Mutational analysis of a minibinder against a DUF116 domain-containing protein

The target was a DUF116 domain-containing protein from Methanosarcinales.

Target sequence: MIVNITLLEGFVKALFKFIQIDDSIVDDVVIQLKNKISLENFKKIPFNKRAIFFPQCLRSTECPAKLSPEGIQCINCGGCEIGKAQKIAKDMGYMVFIVPGSSFIKRIVRKYKPNAILGVGCKPEIKGGLDMCHTFGLPGLGIVLNKDGCVSTVLDWDEFYFVISLST

Starting binder sequence: SFAEIMKEILKKYPDGDDPEKAMKAAAALFVAALKKLLEELQSDDDDDDDDEKLEELFKELEEMVKIMKEFVKRMKRRKKRRKRRRR

Here is the predicted structure of the unmutated complex.
Amino acid sequence: MIVNITLLEGFVKALFKFIQIDDSIVDDVVIQLKNKISLENFKKIPFNKRAIFFPQCLRSTECPAKLSPEGIQCINCGGCEIGKAQKIAKDMGYMVFIVPGSSFIKRIVRKYKPNAILGVGCKPEIKGGLDMCHTFGLPGLGIVLNKDGCVSTVLDWDEFYFVISLST
Amino acid sequence: SFAEIMKEILKKYPDGDDPEKAMKAAAALFVAALKKLLEELQSDDDDDDDDEKLEELFKELEEMVKIMKEFVKRMKRRKKRRKRRRR
Repeated sequence: MIVNITLLEGFVKALFKFIQIDDSIVDDVVIQLKNKISLENFKKIPFNKRAIFFPQCLRSTECPAKLSPEGIQCINCGGCEIGKAQKIAKDMGYMVFIVPGSSFIKRIVRKYKPNAILGVGCKPEIKGGLDMCHTFGLPGLGIVLNKDGCVSTVLDWDEFYFVISLST
Repeated sequence: SFAEIMKEILKKYPDGDDPEKAMKAAAALFVAALKKLLEELQSDDDDDDDDEKLEELFKELEEMVKIMKEFVKRMKRRKKRRKRRRR
């Protein structure tokens, strides 16, 4: 079932490009399919073995936090929602990281060895991140940022808080 | 079914004068099928009926891709015949 979606994706995207039809629905379907497949395995992982990766673009434009080898170090200044979300998730047991890109994610996964990953990002970042989770053999979920693109990045925080609370 | 409707749309190609319009109509139907699949994937139910419905939708999507691939092949063969006749 899911193995064949990647074979169909290539042809469909090539065809849609040729006839100039928007192919974003293909990405939406692929992401949600991968989420559905990983969900039960993700729920089985204890909170303290799960990692959350926030994208740097979700930060306030005025964010004073500085980059370290382990990502951006939120100081909970109150300028965006990440500080509150980080505290709630860490109080539940999660590891939480704010990263500028996939190279940080790979390093962090090798160092901290989470058993499950929740990623937040734009569609290309989520597609890449879910593929990375598959390669690592880890259950991974992705939440795609707002429909307005990266200019005004907004997360559905109700969905985020619902997803991080899922367990068996 | 989506696949049956797509076959019907693309049957009219020999009678129509615009194969690109026919392919755009078929692609629009494929998008509608993808939107239905997305709705099923985002549903919060997870019983056996949903898995069966998802399997049927995947089979329809695969059939629709086969139909579109065959149509593209027919378009290429028709273009070759037109070039030969102009010589």

All structures were predicted, and every effect on binding was computed from them rather than measured.

The first trial introduced L10M and F30I into the binder, and the modelled interaction became stronger. Position 10, in helix 1, made no steady target contact with either residue. In helix 2, Phe30 had rested against the target's Val12 and Phe16, whereas Ile30 kept only Phe16. The smaller side chain may have let the helices settle differently, since the binder's Leu34 now reached that same phenylalanine and its Asp51 formed a salt bridge with the target's Lys36. This double mutant became the parent sequence.

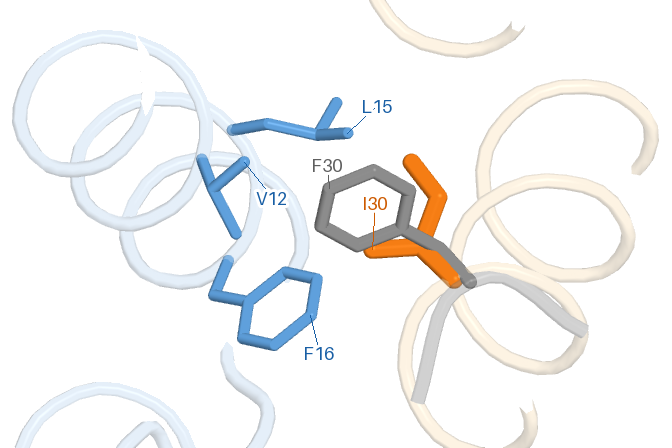
F30I beside the target's Val12, Leu15 and Phe16, with the old side chain in gray, the new one in orange and target residues in blue. The close-ups each come from a single predicted structure, whose polar contacts are dashed; only those that persist from model to model count as bonds in the text.

The second trial, M23V with L61E, was expected to hurt binding severely, and no reliable complex was predicted. In the parent sequence, Met23 lay against the target's Phe18, and Leu61 of helix 3 against the target's Leu8. Valine has less reach than methionine, and glutamate would bring a charge to a nonpolar contact, so either could have been responsible. Both were discarded.

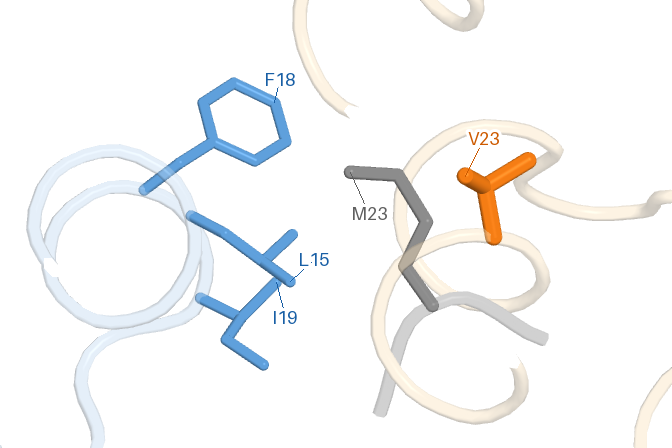
M23V, laid onto the earlier design's pose, near the target's Leu15, Phe18 and Ile19.

A27V and D46F, in the third trial, left the modelled interaction essentially unchanged. Ala27 in helix 2 had touched the target's Phe16, and valine extended this contact to Leu15 without evident benefit. Loop position 46 had no steady partner on the target as either aspartate or phenylalanine. The parent sequence was retained.

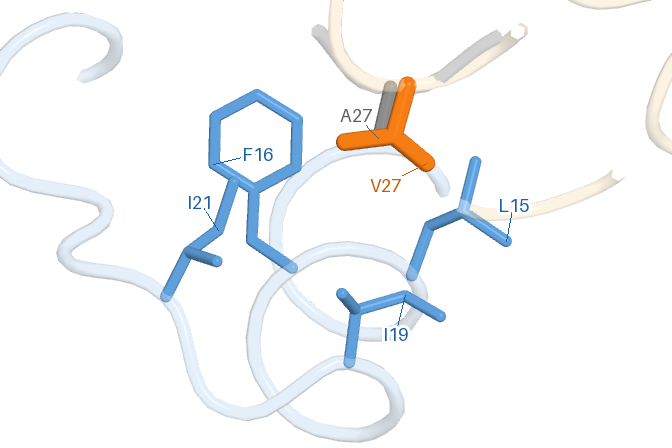
A27V among the target's Leu15, Phe16, Ile19 and Ile21.

The fourth trial combined P19F and F58L, which were expected to help. Pro19 in helix 2 had made no lasting contact, but phenylalanine there met the target's Phe18, and the binder's Met23 and Ala27 both picked up the target's Leu15. In helix 3, Phe58 had packed against the target's Met1, Ile5 and Leu8, while Leu58 only grazed Met1, Ile5 and Leu33. The new aromatic contact offered a plausible explanation, although the mutations were not tested separately. Both entered the parent sequence.

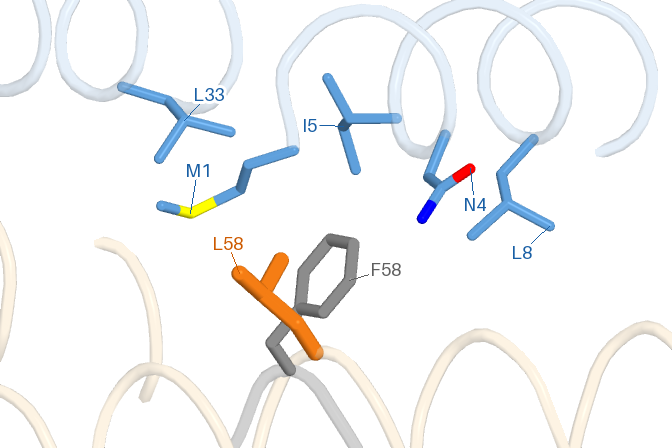
F58L with the target's Met1, Asn4, Ile5, Leu8 and Leu33.

With L37N and E62R in the fifth trial, the modelled interaction became far weaker, leaving no trustworthy pose. The binder's Leu37 had covered the target's Val29, and its Glu62 had leaned on the target's Leu8. Asparagine is a poor substitute in a hydrophobic contact and favors helices less than leucine does, which may have mattered more than the charge reversal at 62. Neither mutation was kept.

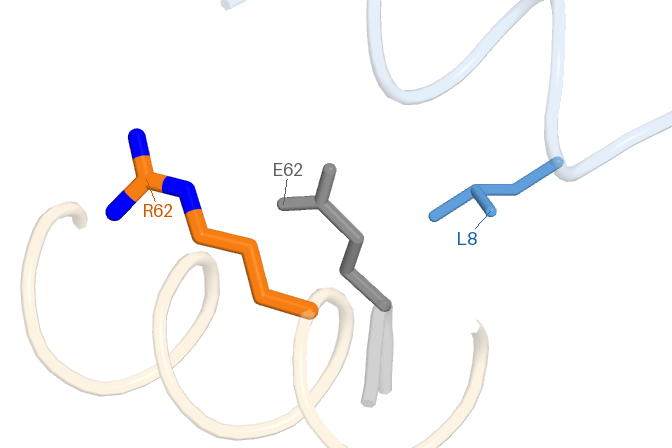
E62R, superimposed on the earlier design's pose, next to the target's Leu8.

The sixth trial, M6L with L54I, was expected neither to help nor to hurt. Position 6 in helix 1 stayed clear of the target, and Ile54 in helix 3 rested on the target's Lys36 just as leucine had, presumably along its aliphatic stem. The binder's Met68 lost touch with the target's Leu15 at no apparent cost. The parent sequence stood.

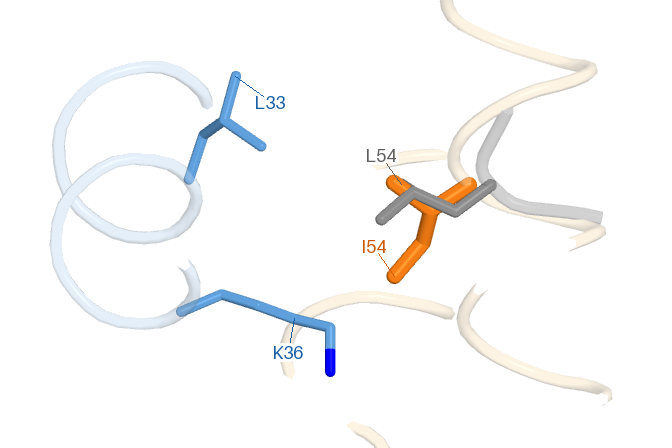
L54I alongside the target's Leu33 and Lys36.

The seventh trial paired L38D with E62K and weakened the modelled interaction. Leu38 in helix 2 had spanned the target's Ile25, Asp28, Val29 and Gln32. Aspartate kept the Ile25 contact and hydrogen-bonded to Gln32, but lost the rest. That bond probably could not repay the lost packing, especially with a new negative charge near the target's Asp28. Lys62 touched the target's Leu8 as glutamate had, making position 38 the likelier cause. The pair was rejected.

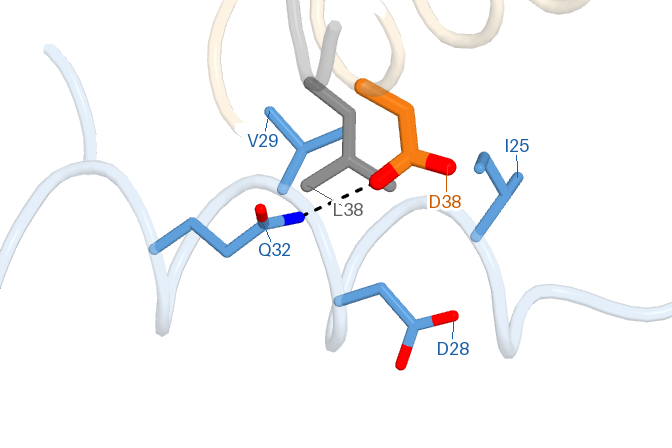
L38D facing the target's Ile25, Asp28, Val29 and Gln32.

E62L and V65I, both in helix 3, made up the eighth trial and had little effect on predicted binding. Leu62 contacted the target's Asn4 instead of Leu8, while Ile65 met the target's Leu8 and Phe11 just as valine had. The binder's Leu34 lost its contact with the target's Phe16. Extra hydrophobic bulk thus seemed to offer no net gain here, and the mutations were not adopted.

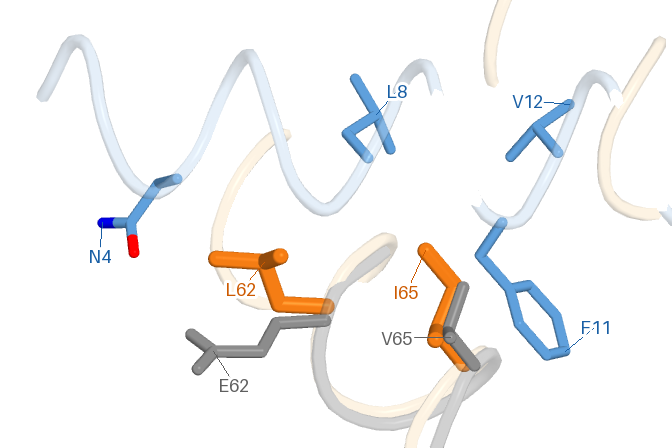
V65I and E62L with the target's Asn4, Leu8, Phe11 and Val12.

In the ninth trial, L41I, L54Q and L61N were together expected to hurt greatly, and the binder could not be placed with confidence. Leu41 in helix 2 had sat among the target's Val29, Gln32, Leu33 and Lys36, while Leu54 and Leu61 had touched the target's Lys36 and Leu8, respectively. Isoleucine branches nearer the backbone and might have fitted the first site poorly, and the two amides would have reduced the nonpolar surface of helix 3. All three were dropped.

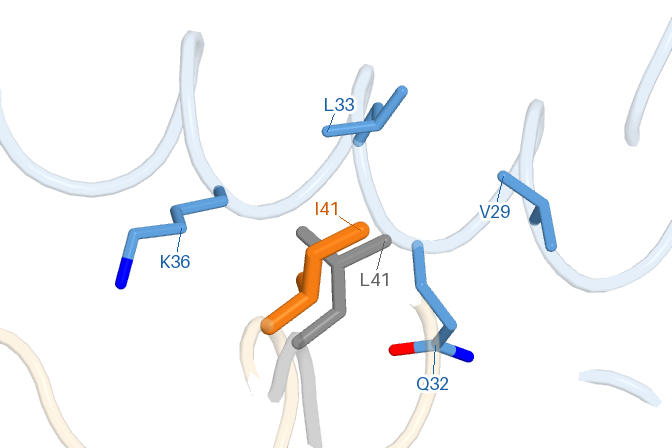
L41I amid the target's Val29, Gln32, Leu33 and Lys36.

The modelled interaction also became much weaker in the tenth trial, which carried K24E, L38N and L41R and gave no dependable pose. The binder's Lys24 had lain against the target's Ile19, and its two leucines had jointly covered the target helix from Ile25 to Lys36. Making both polar probably disrupted this patch, and arginine could also have been repelled by the target's Lys36. The parent sequence was unchanged.

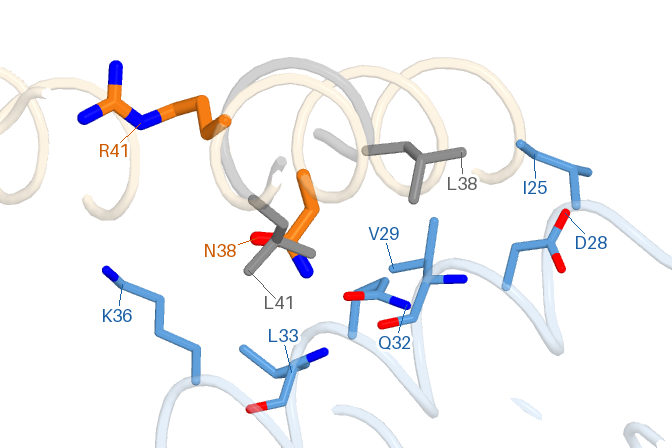
L41R and L38N, overlaid on the earlier design's pose, with the target's Ile25, Asp28, Val29, Gln32, Leu33 and Lys36.

The eleventh trial tested L34K and L61V, which were expected to hurt badly and yielded no convincing complex. Leu34 in helix 2 had nestled among the target's Phe16, Ile25 and Val29, where a lysine charge would be costly to bury. Valine at 61 remained nonpolar but may have been too short to reach the target's Leu8. Neither was carried forward.

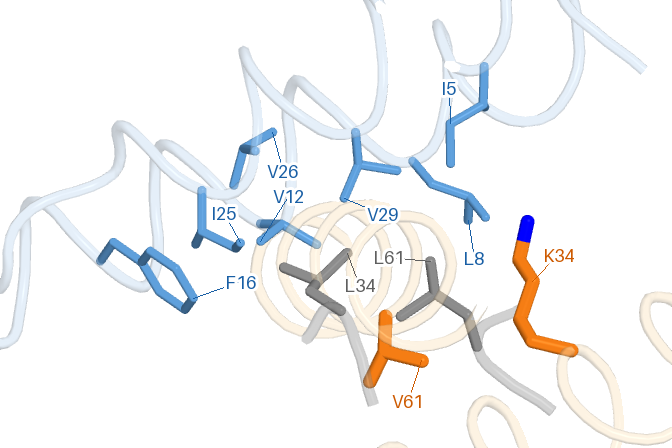
L34K and L61V, placed on the earlier design's pose, near the target's Ile5, Leu8, Val12, Phe16, Ile25, Val26 and Val29.

L58F and K69S, in the twelfth trial, made the modelled interaction weaker. The restored Phe58 again packed against the target's Met1, Ile5 and Leu8, but Ser69 only brushed the target's Phe11, on which lysine had rested. Farther away, the binder's Met23 and Lys24 lost the target's Leu15, Phe18 and Ile19, although its Lys35 gained Ile25. Fuller packing at 58 may have shifted the binder at the expense of the opposite end, or the shortened side chain at 69 may have been responsible. The variant was set aside.

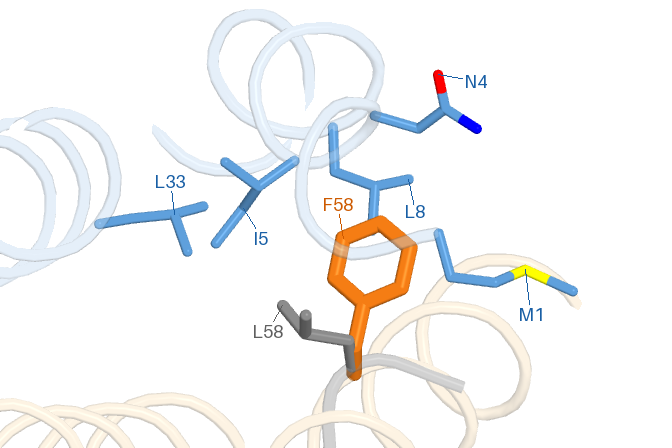
L58F beside the target's Met1, Asn4, Ile5, Leu8 and Leu33.

The thirteenth trial, M10I with M68N, was expected to hurt. Position 10 still made no steady target contact. Met68 in helix 3 had bridged the target's Phe11 and Leu15, whereas asparagine reached only Phe11, and the binder's Leu54 gained the target's Met1. A polar amide may have suited this nonpolar surface poorly, though an indirect effect from helix 1 remained possible. The parent sequence was kept.

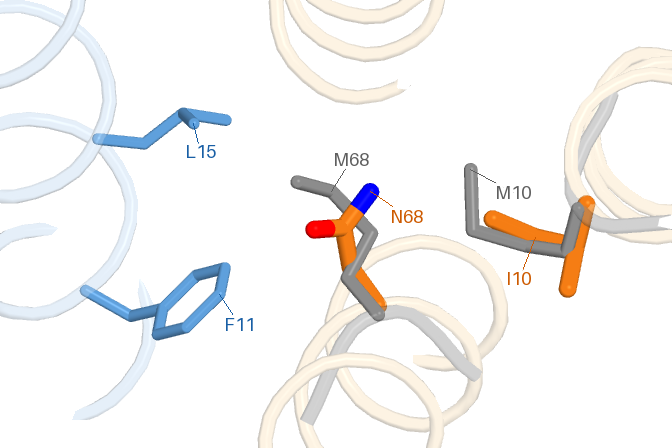
M68N and M10I, shown with the target's Phe11 and Leu15.

The fourteenth trial brought together I5E, V31L and M68A, and the modelled interaction grew stronger. The binder's position 5 made no steady contact before or after. In helix 2, Val31 had touched only the target's Phe16, while the longer leucine also reached Ile25. The binder's Lys35 gained that isoleucine as its Leu38 lost it. Ala68, like Asn68, kept the target's Phe11 and gave up Leu15, suggesting that the earlier setback owed more to asparagine itself, or to M10I, than to the missing contact. The added reach at 31 was a plausible but unisolated source of the gain, and all three mutations joined the parent sequence.

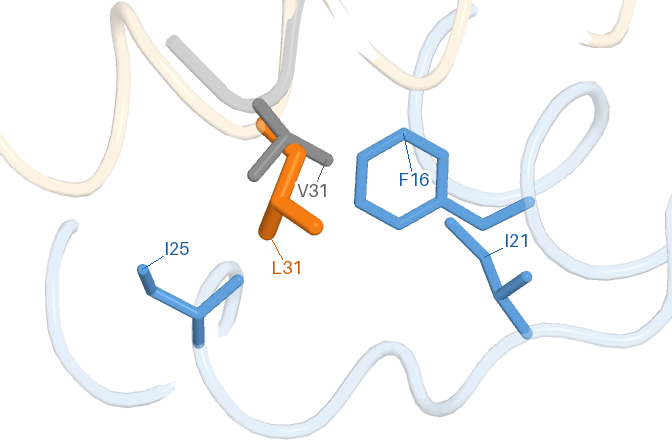
V31L next to the target's Phe16, Ile21 and Ile25.

In the fifteenth trial, A27L and L41E were expected to hurt heavily, and no credible pose emerged. The binder's Ala27 was by then surrounded by the target's Leu15, Phe16 and Ile19, so leucine may have overfilled a site that had earlier tolerated valine. Glutamate at 41 would have put a charge where leucine packed against the target's Gln32, Leu33 and Lys36, and any attraction to that lysine was evidently insufficient. Both were rejected.

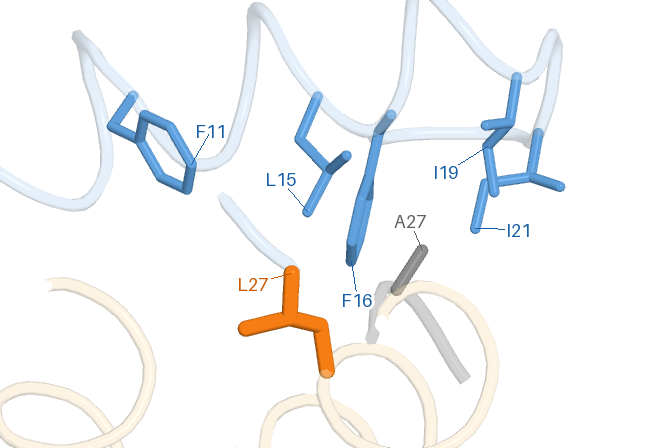
A27L, laid over the earlier design's pose, with the target's Phe11, Leu15, Phe16, Ile19 and Ile21.

The best design was therefore that of the fourteenth trial, carrying I5E, L10M, P19F, F30I, V31L, F58L and M68A. Its modelled interaction was far stronger than that of the starting binder, and its interface was predicted with confidence.

Final binder sequence: SFAEEMKEIMKKYPDGDDFEKAMKAAAALILAALKKLLEELQSDDDDDDDDEKLEELLKELEEMVKIAKEFVKRMKRRKKRRKRRRR

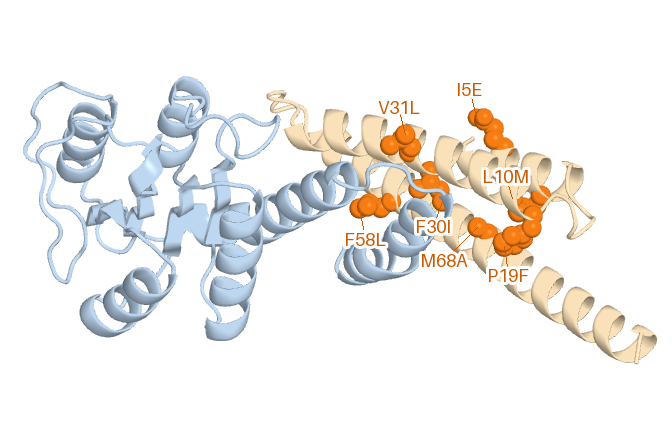
The final complex, with the target in pale blue, the binder in pale orange and the side chains that differ from the start as orange spheres.

Overall, the predictions favored a largely hydrophobic face formed by the binder's helices 2 and 3. Phe19, Met23 and a small residue at 27 covered the target's Leu15 to Ile19, while Ile30, Leu31 and Leu34 gathered around the target's Phe16. Leucines at 37, 38 and 41 continued the face along the target's Asp28 to Lys36, with the binder's Asp51 supplying a salt bridge to that lysine. On helix 3, the favored arrangement had Leu58 near the target's Met1, Leu61 against its Leu8, and Val65, Ala68 and Lys69 around its Phe11.

The predictions argued against polar or charged residues at binder positions 34, 37, 38, 41, 61 and 68, and every variant that replaced Leu41 or Leu61 lost its pose, even when the substitute was nonpolar. Because mutations always came in groups, these preferences remained inferences. Added bulk at 27, 58 or 65 brought no predicted gain in the combinations tried. What the models favored was nonpolar side chains sized to their sites, with charge kept to the margins.